Interviewer: A tyrosine lies on a strand at this site in a bacterial single-stranded DNA-binding protein, with several residues of a 77-residue minibinder around it.

The target sequence is MISSEYVVKKSNDKDLHLIIELGLPESDPTSETGDYRCKFSVLALDIDEYIYGVDAIQSYCMALKRFNFLVNDVISEGGKFYYPGFLDIEVDILATYF

The starting binder is GVSAAVREALREVFRRFGLDPADFDPEDLERLAEVVEANRGSYARVQNELFELAERYPELARIASELIALVSALRRQ

The predicted pose of the binder on its target:
């Protein structure tokens, strides 16, 4: 399990602590085609999903795409990302992670 | 073609997430429906198409989990 913590600030809302968790690729036991999956969880946003791929590497790449879409969604709603303890320095996740 | 069952289920997922089909290019929606119909047995292929469309319509990334549940339910029928 890989995880990172962020604080999201929106001008009219309380700060939101996000813990974003990515599971390591695993075989999907229900797949007849040998697919893999990664868990993608952000419990503060009620996100707890499996992200699928045709092999282990692709499932992890797709989970990273899911993370990218989450970040875009948060930004589109006016949210800004910060590392905990550094709430005066905005993190540009799209530019520095993707 | 695309079955009425797939079309109804996609309409229901859109309704649950507050998405209006009129906000989408009809050709993109038809392609998604065709991919779901053709790939009832492969969550990965359905999800790949959804994420490609999400580059144009970011709100589609939110429906991934429910669409996978839909595909699973259609396989059992």
């Amino acid at each position: 399990m890989i995880s990172s913590e962020y604080v999201v600030k929106k001008s009219n809302d309380k700060d939101l602590h996000l813990i974003i968790e990515l599971g390591l690729p695993e075989s999907d036991p229900t797949s007849e085609t040998g697919d893999y999956r990664c868990k993608f969880s952000v419990l503060a946003l009620d996100i707890d999903e499996y992200i699928y791929g045709v092999d282990a590497i692709q499932s992890y790449c797709m989970a990273l795409k899911r993370f990218n879409f989450l970040v875009n969604d948060v930004i589109s709603e006016g949210g800004k990302f910060y590392y905990p303890g550094f709430l005066d320095i905005e993190v540009d996740i799209l530019a520095t992670y993707f | 073609g695309v079955s009425a069952a797939v079309r109804e289920a996609l309409r229901e997922v859109f309704r649950r997430f507050g998405l209006d089909p009129a906000d989408f290019d009809p050709e993109d929606l038809e392609r998604l429906a065709e991919v779901v119909e053709a790939n009832r047995g492969s969550y990965a292929r359905v999800q790949n198409e959804l994420f490609e469309l999400a580059e144009r319509y970011p709100e589609l990334a939110r429906i991934a989990s429910e669409l996978i549940a839909l595909v699973s339910a259609l396989r059992r029928q």

How do they meet?

Designer: That tyrosine is the target's Tyr52, touched by Tyr43, Ala44 and Gln47 of the binder's third helix and Ile68 of its fourth. Nearby are a target helix bearing Met62 and Phe69, and an acidic target loop running from Asp28 to Asp35. All structures and binding effects here are computed, and only experiments could confirm them.

Interviewer: What does F51A do?

Designer: It is predicted to weaken binding greatly. The binder's Phe51 lies against the target's Met62, Lys65, Arg66 and Phe69. With alanine, no reliable bound arrangement emerges, suggesting that the large ring anchors the interface.

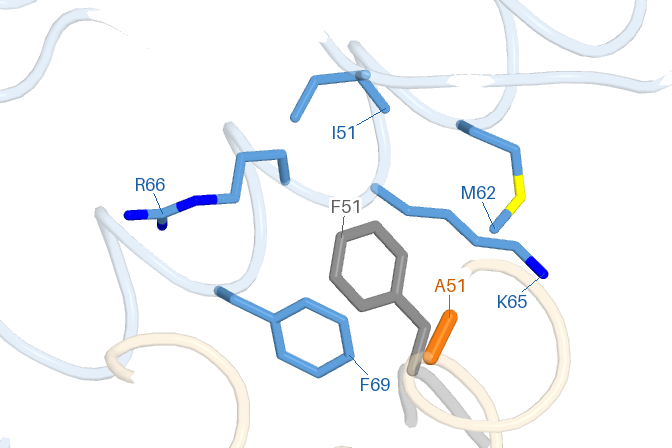
F51A overlaid on the earlier pose near target Met62, Lys65, Arg66 and Phe69, with the old side chain gray, the new one orange and target residues blue. These views use one predicted model apiece and draw its polar contacts as dashes; the text counts only contacts that most of the models share.

Interviewer: And Y43M/N48W/A54L/S65Y?

Designer: This design is expected to be a weaker binder. The original residues touch the target's Tyr52, Met62, Phe69 and Glu49, respectively. Three of the replacements are bulkier and might crowd the interface, but the binder's placement is too uncertain to tell.

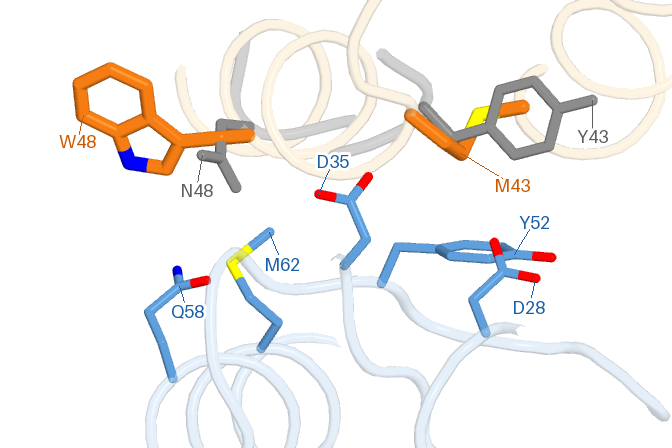
Y43M and N48W with target Asp28, Asp35, Tyr52, Gln58 and Met62.

Interviewer: How about A44S/S65D/I68L/R75E?

Designer: Binding is predicted to weaken, again without a dependable pose. The binder's Ala44 and Ile68 lose their established fit against the target's Tyr52. Its Ser65 and Arg75, near the target's Glu49 and Glu32, both become acidic, so charge repulsion may contribute.

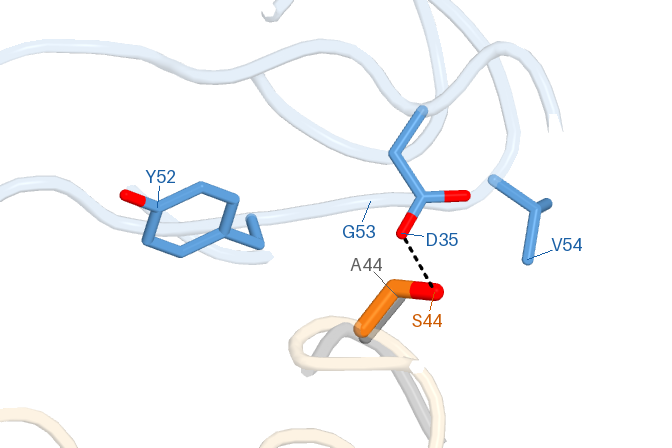
A44S beside target Asp35, Tyr52, Gly53 and Val54.

Interviewer: What happens with Y43K?

Designer: It is predicted to strengthen binding, and this becomes the working design. The binder's Tyr43 only leans on the target's Tyr52. Lysine keeps that contact while adding a salt bridge to Asp28 and a hydrogen bond to Thr30, so a flexible, positive side chain seems to suit the acidic loop. The binder's Ala44 also gains a backbone hydrogen bond to the target's Asp35, although its Asn48 leaves Met62.

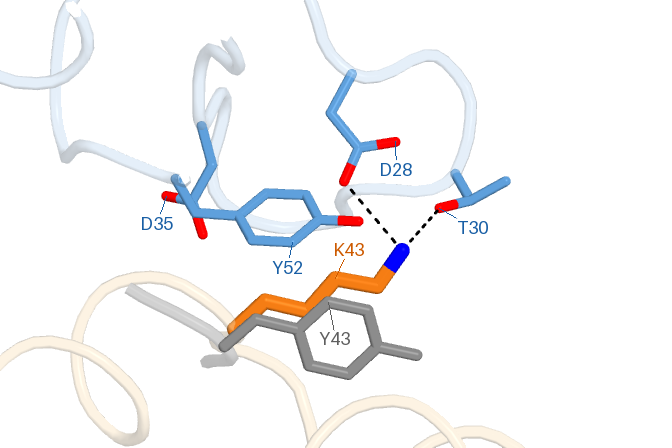
Y43K among target Asp28, Thr30, Asp35 and Tyr52.

Interviewer: What about A61I, in the fourth helix?

Designer: Predicted binding is essentially unchanged, so it is not kept. Isoleucine reaches the target's Arg66 as well as the Phe69 that alanine touches. The binder's Ala44 gains contact with the target's Asp35, while its Ser65 loses Glu49, and these shifts may cancel.

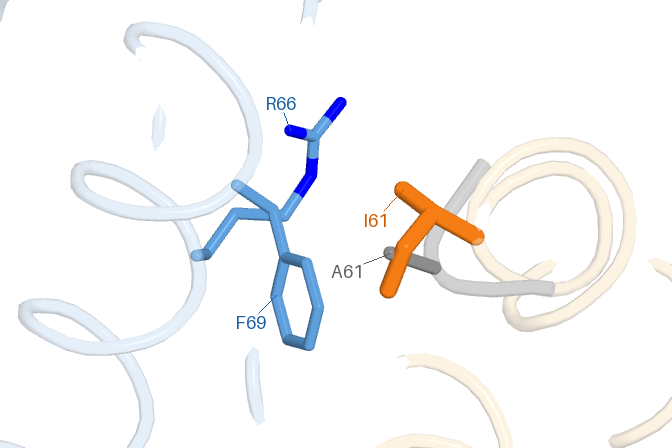
A61I next to target Arg66 and Phe69.

Interviewer: And the combination N39E/R40P/A61I/S65P?

Designer: This is expected to be a stronger binder, and all four changes enter the working design. In the binder's loop, Pro40 meets the target's Thr33 where arginine has no lasting contact, while position 39 stays clear. Ile61 again spans the target's Arg66 and Phe69, and Pro65 touches Glu49 as serine does. The binder's Ser42 and the backbone of Lys43 now hydrogen-bond to the target's Asp35, which Ala44 also touches. Proline may steady the loop, but no single change can take the credit.

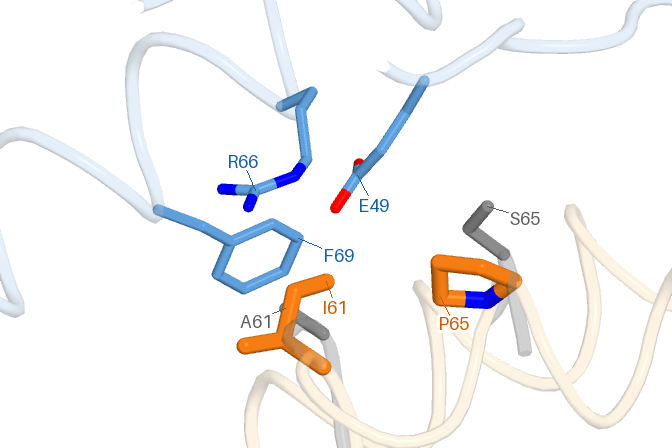
A61I and S65P with target Glu49, Arg66 and Phe69.

Interviewer: Where does K43T/A44M/P65A lead?

Designer: To a much weaker predicted binder, with no trustworthy pose. Threonine lacks the reach and charge that Lys43 offers the target's Asp28, and alanine replaces the proline against Glu49. Methionine may be too large for the space Ala44 occupies beside the target's Asp35, Tyr52, Gly53 and Val54.

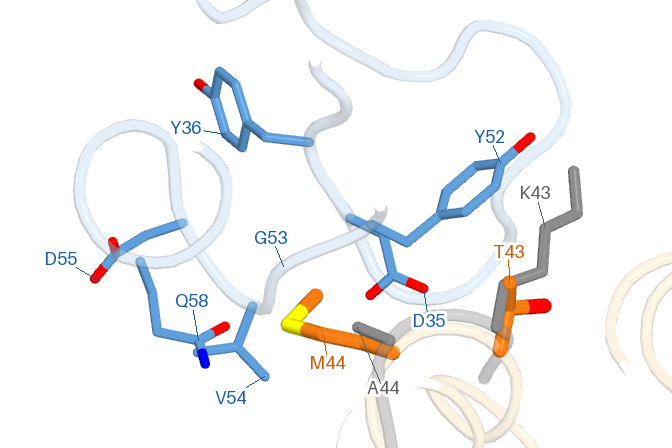
A44M and K43T overlaid on the earlier pose near target Asp35, Tyr52, Gly53 and Val54.

Interviewer: What is the effect of G41K/N48L/I61T?

Designer: It is predicted to weaken binding. Leucine keeps contact with the target's Met62 but cannot make the hydrogen bond to Gln58 that Asn48 has in the working design. Thr61 retains the target's Phe69 and loses Arg66. Lys41 gains a salt bridge to the target's Glu32, yet the binder's neighboring Pro40 and Ser42 let go of Thr33 and Asp35. The new charge pair apparently fails to cover these losses.

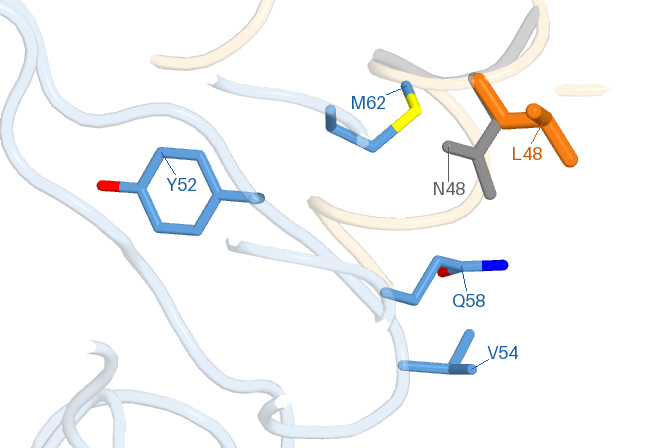
N48L with target Tyr52, Val54, Gln58 and Met62.

Interviewer: How does V6T/F17Q/A54G fare?

Designer: It is expected to be a stronger binder and becomes the working design. Positions 6 and 17, in the first helix, have no persistent target contact before or after. Gly54 only grazes the target's Phe69, which alanine rests against. The binder's Gln47 gains the target's Met62, but its Lys43 loses Asp28 and Thr30, and its Glu39 approaches the similarly charged Glu32. These contacts do not readily explain the gain.

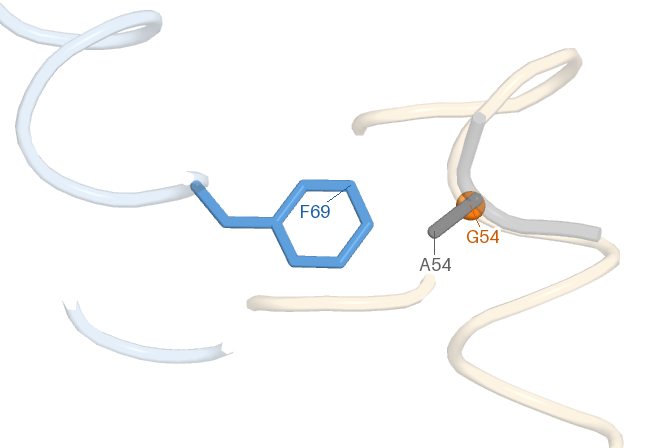
A54G beside target Phe69.

Interviewer: And A44G/Q47R/G54S?

Designer: Binding is predicted to weaken sharply, and no convincing complex forms. Glycine removes the methyl group that Ala44 tucks against the target, and serine adds a polar group near its Phe69. The binder's Gln47 lies along the target's Ile51, Tyr52 and Met62 and hydrogen-bonds to the Tyr52 backbone, a fit that the longer, charged arginine may not reproduce.

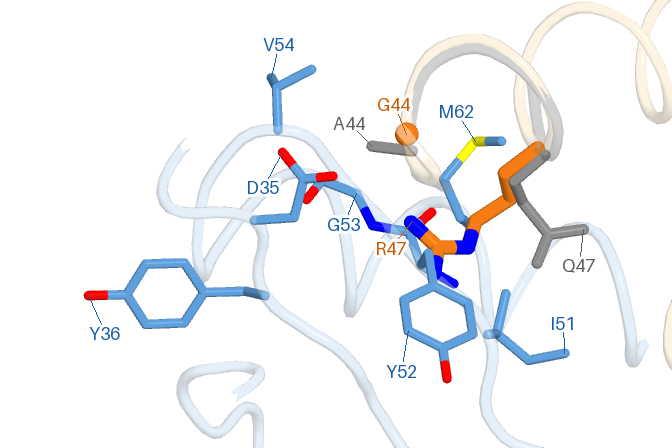
Q47R and A44G overlaid on the earlier pose near target Asp35, Ile51, Tyr52 and Met62.

Interviewer: What does K43R do by itself?

Designer: It is predicted to weaken binding. Arginine keeps lysine's contact with the target's Tyr52 and its backbone hydrogen bond to Asp35, and even restores the bonds to Asp28 and Thr30. The contacts leave this result unexplained, and they show that extra polar bonds need not improve a design.

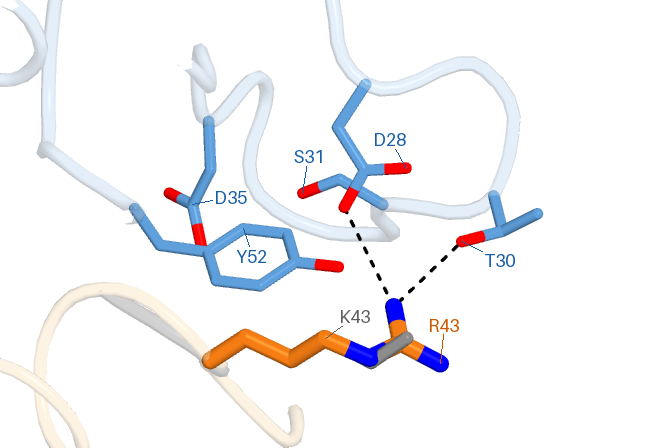
K43R with target Asp28, Thr30, Asp35 and Tyr52.

Interviewer: What about S42L, in the binder's loop?

Designer: That is expected to be a far weaker binder. Serine's hydroxyl hydrogen-bonds to the target's Asp35, whereas leucine cannot and meets Thr33 instead. The binder's Ala44 also loses its close fit with Asp35 and Tyr52, although its Lys43 regains Asp28 and Thr30 and its Glu55 reaches Phe69. The small polar serine probably helps seat the start of the third helix.

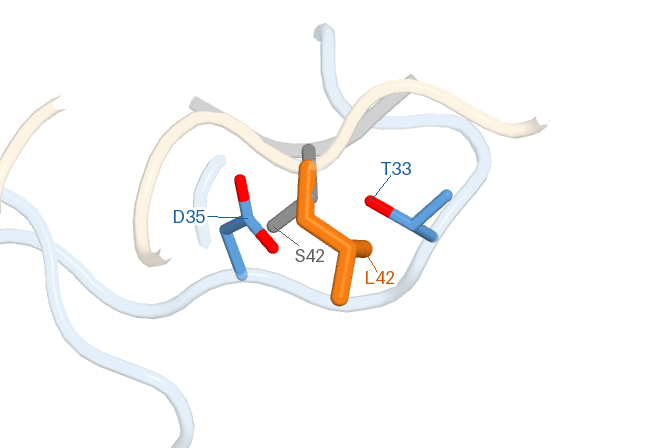
S42L near target Thr33 and Asp35.

Interviewer: How does K43Y/A44R/F51L turn out?

Designer: A large loss of binding is predicted, with no credible placement. Tyrosine removes the positive charge near the target's acidic loop, arginine puts a long chain in alanine's snug position, and leucine replaces the ring spanning the target's Ile51, Met62, Lys65, Arg66 and Phe69. Any of these could contribute.

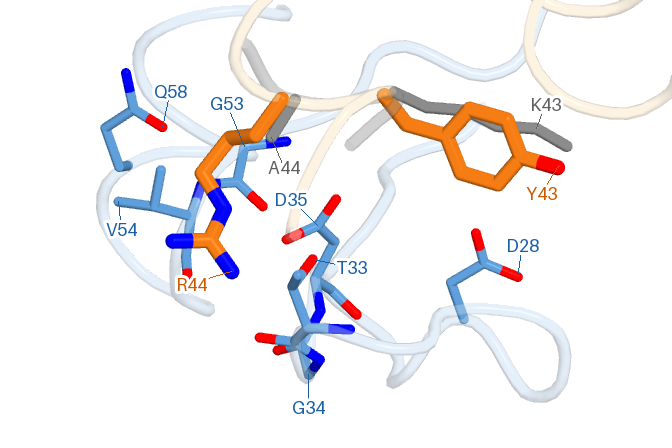
A44R and K43Y overlaid on the earlier pose near target Asp28, Asp35, Gly53 and Val54.

Interviewer: And G41R/F51Y/P65H/I68F?

Designer: Together they are predicted to weaken binding markedly. Tyr51 keeps the phenylalanine's contacts with the target helix but loses Ile51. Phe68 gives up the isoleucine's hold on the target's Tyr52, His65 only brushes Glu49, and Arg41 merely skims Thr33. The binder's Pro40 loses the target's Thr33, and its Lys43 backbone loses Asp35. These larger side chains seem to loosen the fit in several places.

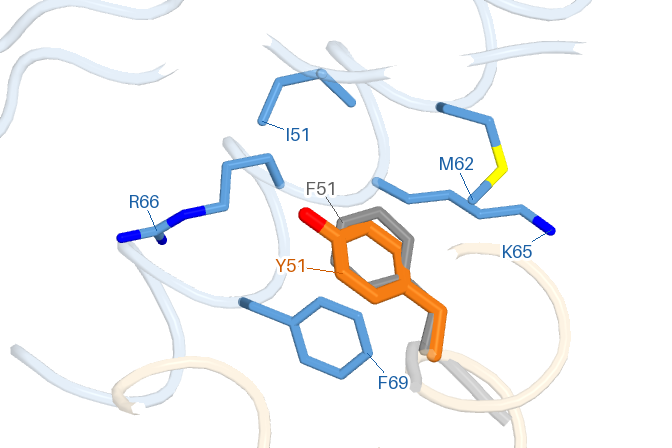
F51Y with target Ile51, Met62, Lys65, Arg66 and Phe69.

Interviewer: What comes of E37H/L50I/I61V?

Designer: Binding is expected to stay about the same, so the working design stands. Positions 37 and 50 remain out of steady contact with the target. Valine reaches the target's Arg66 and Phe69 just as isoleucine does, suggesting that either branched side chain serves.

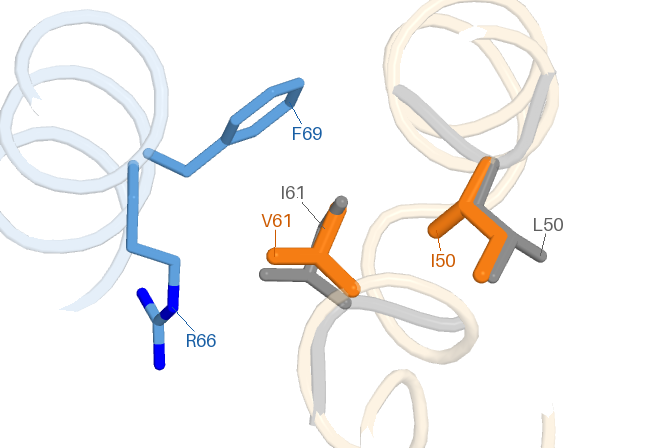
I61V and L50I, with target Arg66 and Phe69.

Interviewer: How about K43R/Q47H/I68Y?

Designer: This design is expected to be a much weaker binder. Arg43 again bonds to the target's Asp28 and Thr30. His47 preserves glutamine's hydrogen bond to the Tyr52 backbone but loses Met62, while Tyr68 touches Tyr52 as isoleucine does. K43R alone costs less, so the other changes probably add to the penalty.

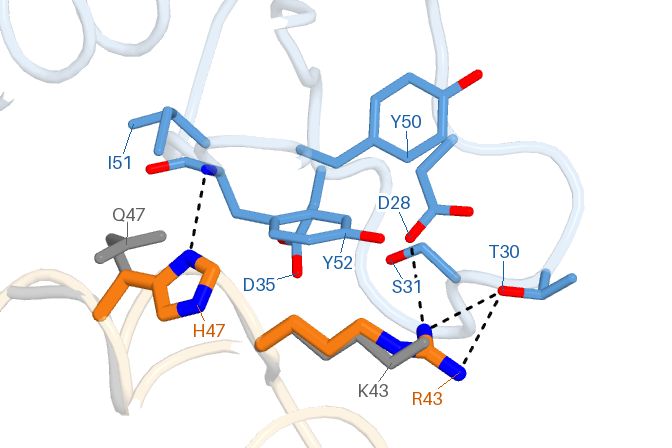
Q47H and K43R with target Asp28, Thr30, Asp35, Ile51 and Tyr52.

Interviewer: And K43H/E55K/I68V?

Designer: It is predicted to weaken binding substantially. His43 stays against the target's Tyr52 and gains a hydrogen bond to Asp28, but lacks the backbone bond to Asp35. The smaller Val68 still touches Tyr52, and position 55 scarcely reaches the target's Phe69 with either charge. Losing the Asp35 bond may matter, though these changes cannot be separated.

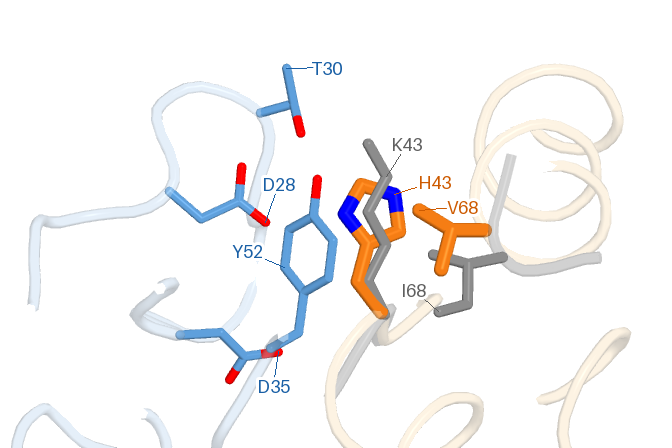
K43H and I68V with target Asp28, Thr30, Asp35 and Tyr52.

Interviewer: Which design is best overall?

Designer: The one carrying V6T/F17Q/N39E/R40P/Y43K/A54G/A61I/S65P. It is expected to be a far stronger binder than the start, and its interface is modelled with confidence.

Its sequence is GVSAATREALREVFRRQGLDPADFDPEDLERLAEVVEAEPGSKARVQNELFELGERYPELIRIAPELIALVSALRRQ

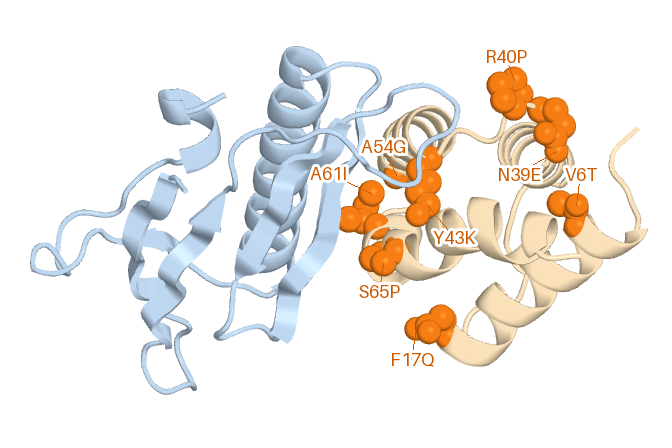
The final complex, with the target pale blue, the binder pale orange and side chains that differ from the start as orange spheres.

Interviewer: What does this target want from a binder?

Designer: The predictions favor phenylalanine at binder position 51, against the target's Met62, Lys65, Arg66 and Phe69, and serine at 42, bonded to its Asp35. At 43 they prefer lysine to tyrosine or arginine, with backbone bonds from 43 and 44 also holding Asp35. Those side chains have support from single changes.

Less directly, they favor small Ala44, polar Gln47 and branched Ile68 around the target's Tyr52. The binder's Pro40 and Pro65 fit against Thr33 and Glu49, and isoleucine or valine at 61 covers Arg66 and Phe69. They argue against stripping the ring from 51, putting a bulky hydrophobic residue at 42 or, more tentatively, enlarging 44. Above all, they discourage gaining salt bridges at the target's acidic loop at the expense of the hold on Asp35 and Tyr52.